# Shaping an antibody against a bacterial DUF3718 protein

The target is a bacterial DUF3718 domain-containing protein, or possibly one domain of it: MKVILFLVISGISNGSDEAFNYQLQKEYTDTKECVQASIIMRKVLRAEDNLQARETDVFAHCEISKEGLNAEEYSQESNKIRRLEKFYTTTKW

The starting binder is an antibody Fv with heavy and light variable domains: VH: QVQLKQSGPGLVAPSQSLSITCTVSGFPFRVNGYSWVRQPPGKGLEWLGVILPLDRAYYNSALKSRLTISKDNSKSQVFLKMNSLQSEDTARYYCASLSPNGWYLEYWGQGTSVTVSA VL: DVLMTQSPLSLPVSLGDQASISCRSSQSLLSSDGNNEVEWYLQKPGQSPKLLIYKASNRASGVPNRFSGSGSGTDFTLKISRVEAEDLGVYYCFQSKWARQTFGGGTKLEIK

The two are predicted to dock like this:
């Protein structure tokens, strides 16, 4: 089973005033690892000083690959992602 | 296959509001940006605005006071609202999705024809 | 906002001719990462616009190699080496360097 972390970073560069939009992906085999990574990346990248940018939009989300899953399996695994996101957002780990 | 399907009214009275919905499929909706573009009859394309994954939006400067772009991630839908329509707002309105690695418009909806008449 | 000026406004051709369409921007479209953030779209009659060229010179998927884009900074060109009937329509350049984006005025490619 593949779980994909989607990371989207967009904003306006402070130096050049250029708009940027970067989408990066990383595969995981463990849903827990993906969700933990997504939360860490949101926290690390939220600091505007680290990006040298303004009006930043930092999105991180884990998505189950539909490859090899039926609709019920996909829904069950997607629900697991939502539960883990809520757990790790509200609990220290 | 990425698809953008548009819906909304085709005839609008002057001074009323336009609302168009764009439903996206074939791509993870939440990770992308979406733009609106219009084209008056016999005229060129005019960029209206864009909405990004966390709801940050940018608008055409001349139209900004009349435009709202929003979305519903749970329904994979993007919305255009435009207030105070006049006859010069008669146009075909398109939604489009951004490329994952840029701000250019890669996939387009079929367009919605809007006529503003008394 | 960046002004995108296309020329010519209308380009009559015979099938098999080479066609060349110019686009000039009021500001440099060269980004700090070395890309020229200019696109070319074709809109055939009754259809939605279709991406032909992105980042000045890259052909989109399914676009024939008779289409080529070139240029840097403020001056950009779309060339069609041998015009076919399916190439007829209106061509637009577009800048994607800044968040508030702009189209050129369009160039209608039509048969003499």
């Amino acid at each position: 089973m593949k779980v994909i972390l989607f990371l989207v970073i967009s904003g306006i560069s402070n130096g050049s005033d250029e708009a940027f939009n970067y989408q990066l992906q990383k595969e995981y085999t463990d849903t827990k690892e993906c969700v933990q990574a997504s939360i860490i990346m949101r926290k690390v990248l939220r600091a505007e000083d680290n990006l040298q940018a303004r009006e930043t939009d930092v999105f991180a989300h884990c998505e189950i690959s539909k490859e090899g899953l039926n609709a019920e399996e996909y829904s069950q695994e997607s629900n697991k992602i939502r539960r883990l996101e809520k757990f790790y957002t509200t609990t220290k780990w | 296959q990425v698809q953008l399907k548009q819906s909304g009214p085709g005839l609008v009275a002057p001074s009323q509001s336009l609302s168009i919905t764009c439903t996206v499929s074939g791509f993870p909706f939440r990770v992308n940006g979406y733009s609106w573009v219009r084209q008056p009859p016999g005229k060129g394309l005019e960029w209206l605005g864009v909405i990004l994954p966390l709801d940050r939006a940018y608008y055409n400067s001349a139209l900004k006071s009349r435009l709202t772009i929003s979305k519903d991630n749970s329904k994979s839908q993007v919305f255009l609202k435009m207030n105070s329509l006049q006859s010069e707002d008669t146009a075909r309105y398109y939604c489009a999705s951004l490329s994952p690695n840029g701000w250019y418009l890669e996939y387009w909806g079929q367009g919605t024809s809007v006529t503003v008449s008394a | 906002d960046v002004l995108m000026t296309q020329s010519p406004l209308s380009l009559p051709v015979s099938l098999g001719d080479q066609a060349s369409i110019s686009c000039r921007s009021s500001q440099s479209l060269l980004s700090s990462d070395g890309n020229n953030e200019v696109e070319w779209y074709l809109q055939k009659p009754g259809q939605s616009p279709k991406l032909l060229i992105y980042k000045a010179s890259n052909r989109a998927s399914g676009v024939p190699n008779r289409f080529s884009g070139s240029g840097s900074g403020t001056d950009f060109t779309l060339k069609i080496s041998r015009v076919e009937a399916e190439d007829l329509g209106v061509y637009y350049c577009f800048q994607s360097k800044w968040a508030r984006q702009t189209f050129g005025g369009g160039t209608k490619l039509e048969i003499k």

The site lies mostly on strands of the target. Heavy CDR1 and CDR2 meet F6, I12, F59 and the acidic E55 and D57, while heavy CDR3 and the light chain follow the stretch from D17 to Q23. Antibody residues are marked heavy or light and numbered sequentially along each chain; unmarked residues belong to the target. All structures and changes in binding here come from calculation, and none has been checked by experiment.

## The heavy loops and light CDR1

Heavy S99, in CDR3, only grazes N21. What happens with the longer side chain of heavy S99Q? Predicted affinity falls sharply from that of the starting design. No reliable binding pose emerges, perhaps because the loop has no room for glutamine.

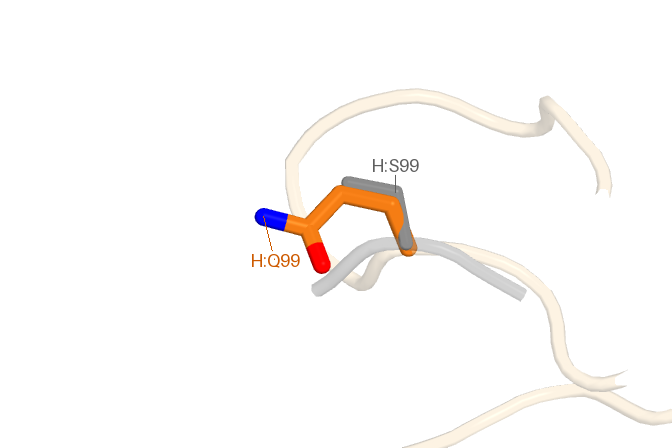
Heavy S99Q is overlaid on the earlier pose, old side chain gray and new one orange, with no target residue (blue in these close-ups) near enough to draw. Here and below, any dashes link polar atoms that lie close in one sampled model; some don't hold up in repeat predictions, and the text doesn't count them.

How does heavy R56E fare, given that this CDR2 arginine rests against E55 and hydrogen-bonds to its backbone? The calculation strongly disfavors it and cannot place the antibody with confidence. Glutamate cannot donate that bond, and it probably repels the acidic E55 and D57.

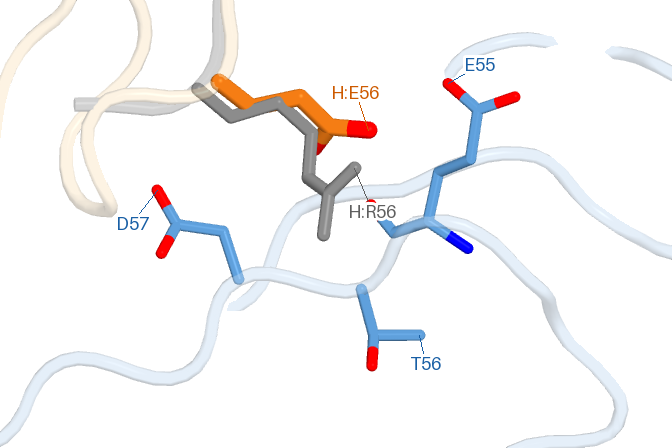
Heavy R56E is overlaid on the earlier pose beside E55, T56 and D57.

Light S32, in CDR1, hydrogen-bonds to E18 through both backbone and side chain. What does light S32H do? It underperforms in silico, leaving the pose uncertain. An imidazole ring may be too large to reproduce serine's close fit against the carboxylate.

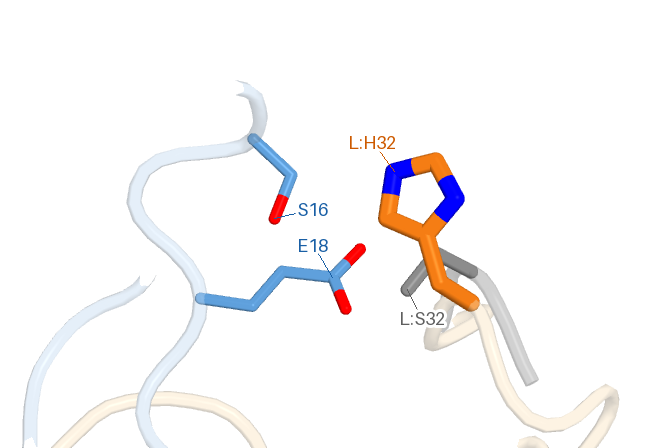
Light S32H is overlaid on the earlier pose near S16 and E18.

And heavy R56N, which puts a neutral amide where arginine bonds to the E55 backbone? This variant is far inferior by the score, with no dependable pose. Repulsion alone therefore cannot explain this position; arginine's reach, its positive charge or both seem to matter.

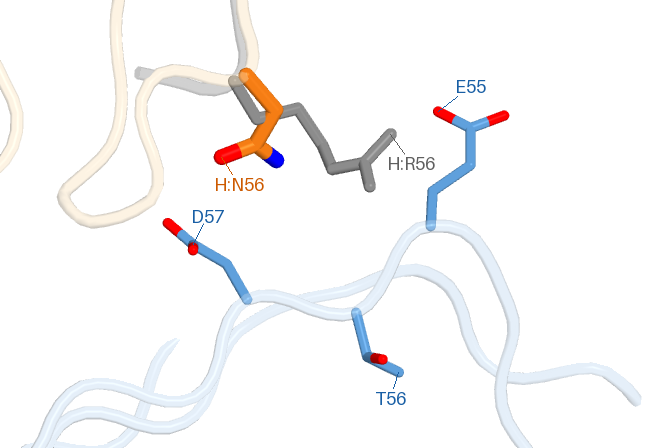
Heavy R56N is overlaid on the earlier pose with E55, T56 and D57.

What about heavy F27M/L54D/R56L together? Heavy F27 brushes Q23, heavy L54 lies against D57 and F59, and heavy R56 holds E55. Predicted affinity drops steeply, and the docking is unresolved. Removing the arginine and putting an acid beside D57 are both plausible causes, but the mutations cannot be judged separately.

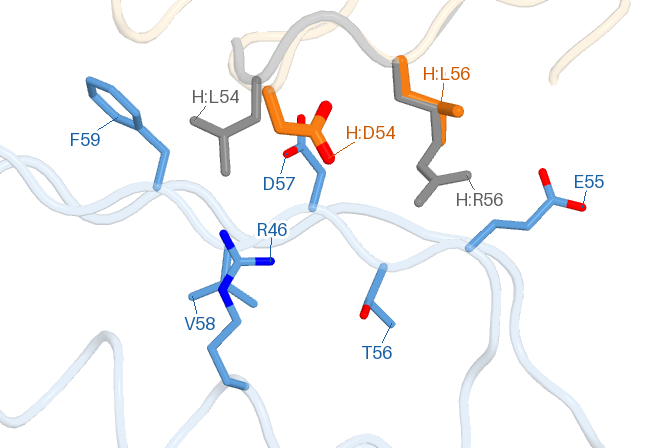
Heavy L54D/R56L is overlaid on the earlier pose with R46 and the stretch from E55 to F59.

## Heavy CDR1 and the base of CDR3

Heavy R30 leans on the ring of F59. What follows when heavy R30W brings a ring of its own? The variant underperforms badly in silico and yields no trustworthy pose. A rigid indole may not fit where a flexible arginine can bend along the surface.

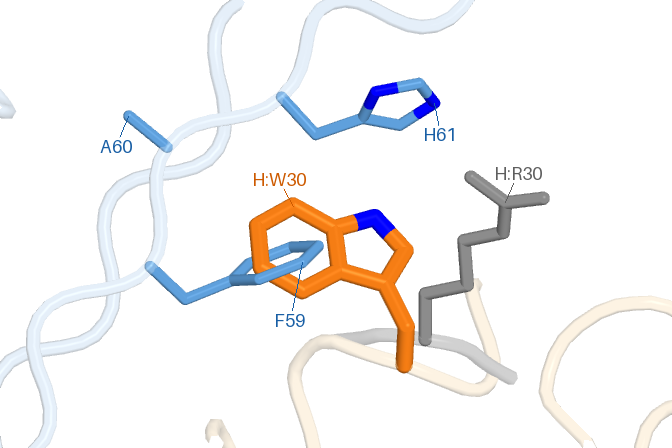
Heavy R30W is overlaid on the earlier pose next to F59, A60 and H61.

Heavy L98 makes only glancing contact with N21. How does the bulkier heavy L98W compare? It is heavily disfavored by the calculation. With no convincing pose, the contacts offer no explanation, though crowding at the base of CDR3 is possible.

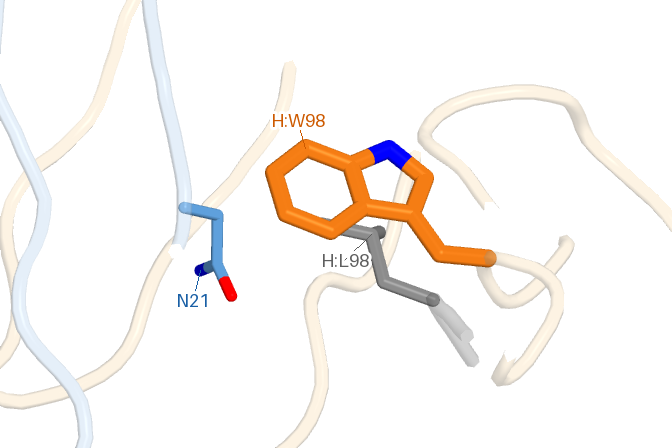
Heavy L98W is shown with N21.

Next door, heavy S99 also just reaches N21. What does heavy S99A change? Predicted affinity stays about level, so the starting design remains the best design so far. Alanine grazes N21 as serine does, and heavy N101 gains a hydrogen bond to the Q23 backbone. Taken with the glutamine variant, this suggests that small size matters here more than the hydroxyl.

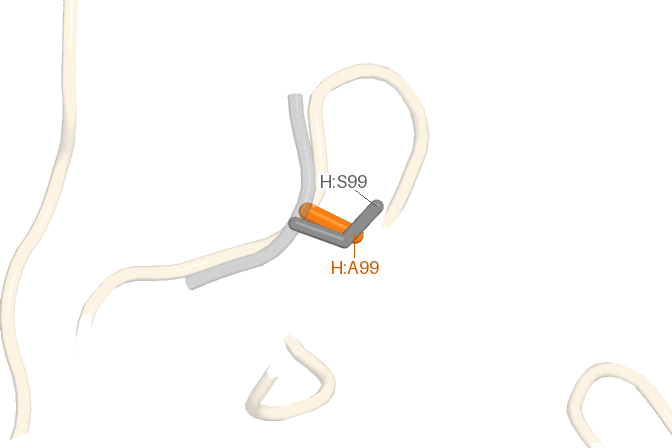
Heavy S99A is shown with no target residue close enough to draw.

## The loops facing F6 and F59

Heavy L54 sits against D57 and F59. What comes of shortening it with heavy L54A? Predicted affinity rises, and this becomes the best design so far. Alanine still touches F59, and its backbone now hydrogen-bonds to D57, as does that of heavy D55. Heavy L52 also meets D57, and heavy R56 bonds to the T56 backbone, although light K97 loses its salt bridge to E18. The smaller side chain probably lets the CDR2 backbone settle around D57.

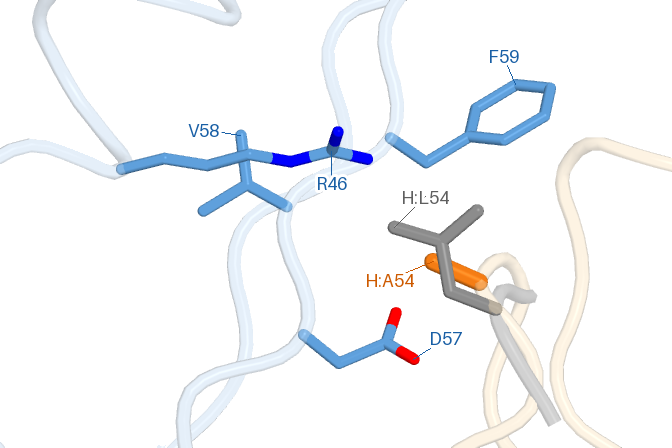
Heavy L54A is shown with R46, D57, V58 and F59.

In that design, heavy P28 scarcely reaches F6. How does heavy P28Y do? It outperforms its parent in silico and is carried forward alongside heavy L54A. Tyrosine lies against F6, E63 and K66 and hydrogen-bonds to the K66 backbone. Heavy R30 gains a salt bridge to E63, while heavy P100 loses its packing against Q23. A long aromatic side chain with a polar tip appears to use surface that proline cannot reach.

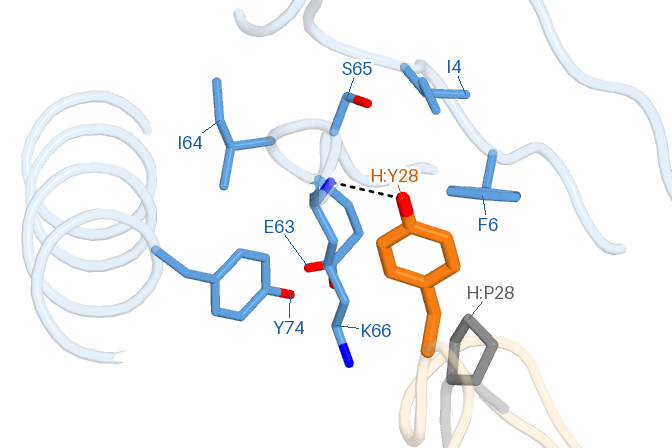
Heavy P28Y is shown with I4, F6, Y74 and the stretch from E63 to K66.

Heavy A54 now touches D57 and F59, with its backbone bonded to D57. What is the effect of heavy A54V? The calculation disfavors it by a wide margin. Valine keeps the packing, but the backbone bonds from heavy positions 54 and 55 to D57 disappear, and a new salt bridge from heavy R56 to D57 does not compensate. Like leucine, valine seems too bulky for the close backbone approach.

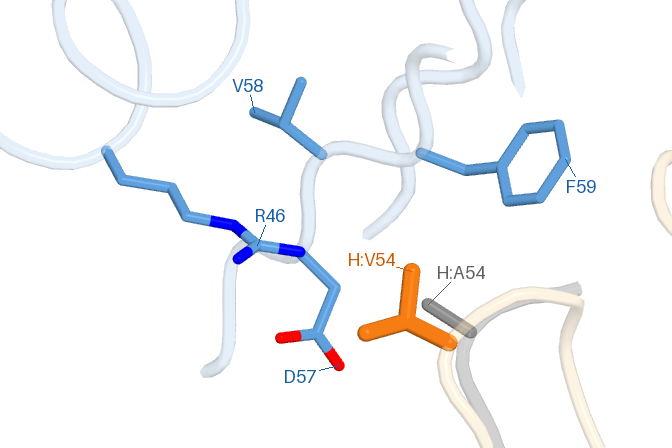
Heavy A54V is shown with R46, D57, V58 and F59.

Where does heavy Y28R/P53V with light S31V lead? Heavy Y28 spans F6, E63 and K66, heavy P53 covers V8 and F59, and light S31 skims E18. The combination is inferior by the score. Heavy R28 keeps F6 and forms a salt bridge to E63, but loses K66, while heavy R30 loses its own bridge to E63. Heavy V53 retains the packing and adds a backbone bond to D57, and light V31 rests on E18. The arginines may compete for one acid, though no mutation is isolated.

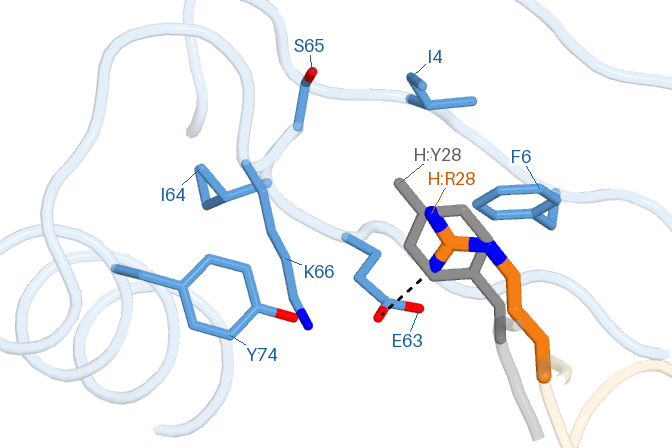
Heavy Y28R is shown with I4, F6, Y74 and the stretch from E63 to K66.

What of heavy Y28T alone, which puts a shorter hydroxyl-bearing side chain where tyrosine contacts F6, E63 and K66? Predicted affinity falls. Threonine only brushes E63 and loses the rest, so tyrosine's value probably lies in its reach and broad ring.

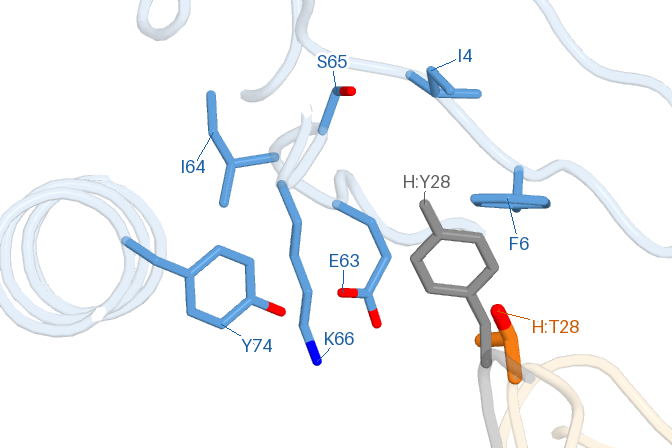
Heavy Y28T is shown among I4, F6, E63, I64, S65, K66 and Y74.

Heavy R30 lies on F59 and H61, hydrogen-bonds to H61 and pairs with E63, but it also sits near the positive R82. How does heavy R30H balance these? It underperforms the best design so far in silico. Histidine keeps the packing and hydrogen-bonds to E63, but the salt bridge and the bond to H61 are gone. Arginine's interactions apparently outweigh any repulsion from R82.

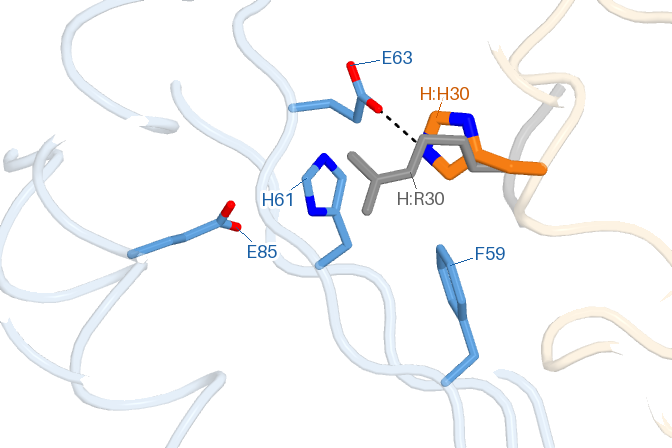
Heavy R30H is shown with F59, H61, E63 and E85.

## The CDR1 loops and the tip of heavy CDR3

Heavy V31 touches F6 and F59, whereas light E37 and V38 have no lasting contact with the target. What results from heavy V31A with light E37L/V38L? The calculation favors this variant, and all three mutations are kept. Alanine retains both phenylalanines and adds a backbone hydrogen bond to Q23. Heavy P100 returns to Q23 and heavy W103 gains G11 and I12, while some CDR2 contacts with E55, T56 and D57 are lost. Alanine may permit a closer fit, but the leucines, though still off the target, could act by reshaping neighboring loops, so the credit stays with the set.

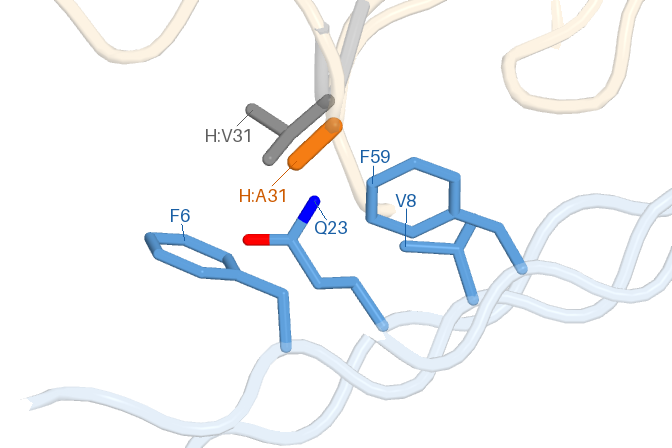
Heavy V31A is shown with F6, V8, Q23 and F59.

Heavy W103 covers G11, I12 and A19 and hydrogen-bonds to the F20 backbone. What happens with heavy W103E? The calculation finds little difference, and tryptophan stays. Glutamate makes no steady contact, and heavy Y28 and R30 lose their links to the K66 backbone and E63. Meanwhile heavy R56 pairs with D57 and heavy Y58 bonds to E55. These gains may offset the losses, but the contacts do not fully explain the tie.

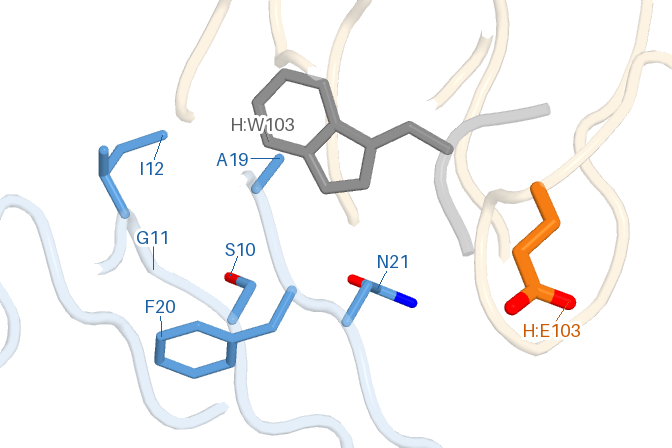
Heavy W103E is shown with S10, G11, I12, A19, F20 and N21.

Heavy A31 nestles against F6 and F59, its backbone bonded to Q23. How does heavy A31D compare? Predicted affinity declines. Aspartate keeps F6 and Q23 and hydrogen-bonds to H61, but it loses F59 and approaches the negative E63. Heavy R56 gains salt bridges, yet heavy R30 leaves F59 and heavy A54 loses its backbone bond to D57. An acid seems poorly suited to this aromatic patch with its acidic neighbor.

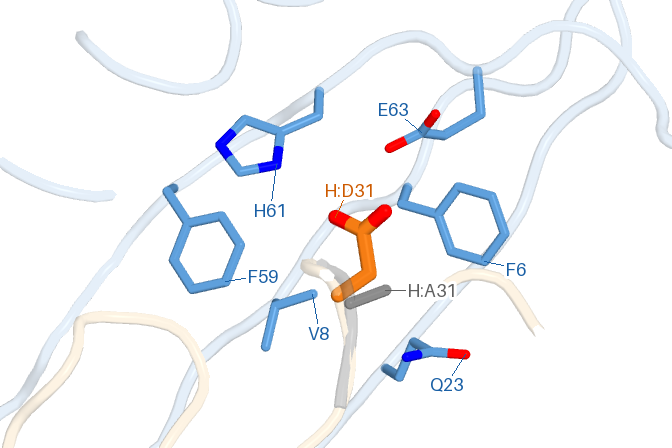
Heavy A31D is shown with F6, V8, Q23, F59, H61 and E63.

## The whole interface

The best design overall carries heavy P28Y/V31A/L54A and light E37L/V38L. It is far superior to the start by the score, and its interface is predicted with confidence.

Its sequence is: VH: QVQLKQSGPGLVAPSQSLSITCTVSGFYFRANGYSWVRQPPGKGLEWLGVILPADRAYYNSALKSRLTISKDNSKSQVFLKMNSLQSEDTARYYCASLSPNGWYLEYWGQGTSVTVSA VL: DVLMTQSPLSLPVSLGDQASISCRSSQSLLSSDGNNLLEWYLQKPGQSPKLLIYKASNRASGVPNRFSGSGSGTDFTLKISRVEAEDLGVYYCFQSKWARQTFGGGTKLEIK

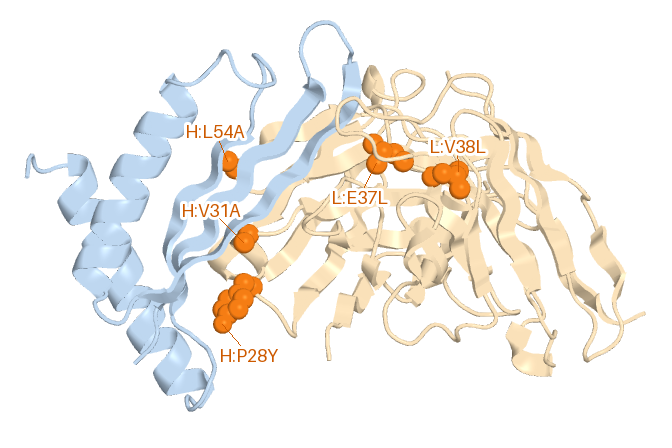
The final complex has the target in pale blue, the antibody in pale orange and the side chains that differ from the start as orange spheres.

## What this target wants

Around F6 and F59, the predictions favor a mix of reach and compactness. Heavy 28 suits tyrosine, which spans I4, F6, E63 and K66. Heavy 30 suits arginine, lying along F59 and H61 and pairing with E63. Heavy 31 accommodates a small nonpolar residue, although alanine's advantage appears only together with the light-chain leucines.

At E55 and D57, the calculations favor alanine at heavy 54, which appears to let the loop backbone bond to D57, and a long, positive arginine at heavy 56. Along D17 to Q23, they favor a small residue at heavy 99 and serine over histidine at light 32. Backbone hydrogen bonds from heavy G102 and light K97 also line this stretch, though neither position is varied. Heavy W103 makes broad contact, yet can be replaced at little predicted cost.

The predictions argue against added bulk at heavy 98 and 99, valine or leucine at heavy 54, threonine at heavy 28, tryptophan or histidine at heavy 30, and acids at heavy 31 or 56, where the target already carries negative charge.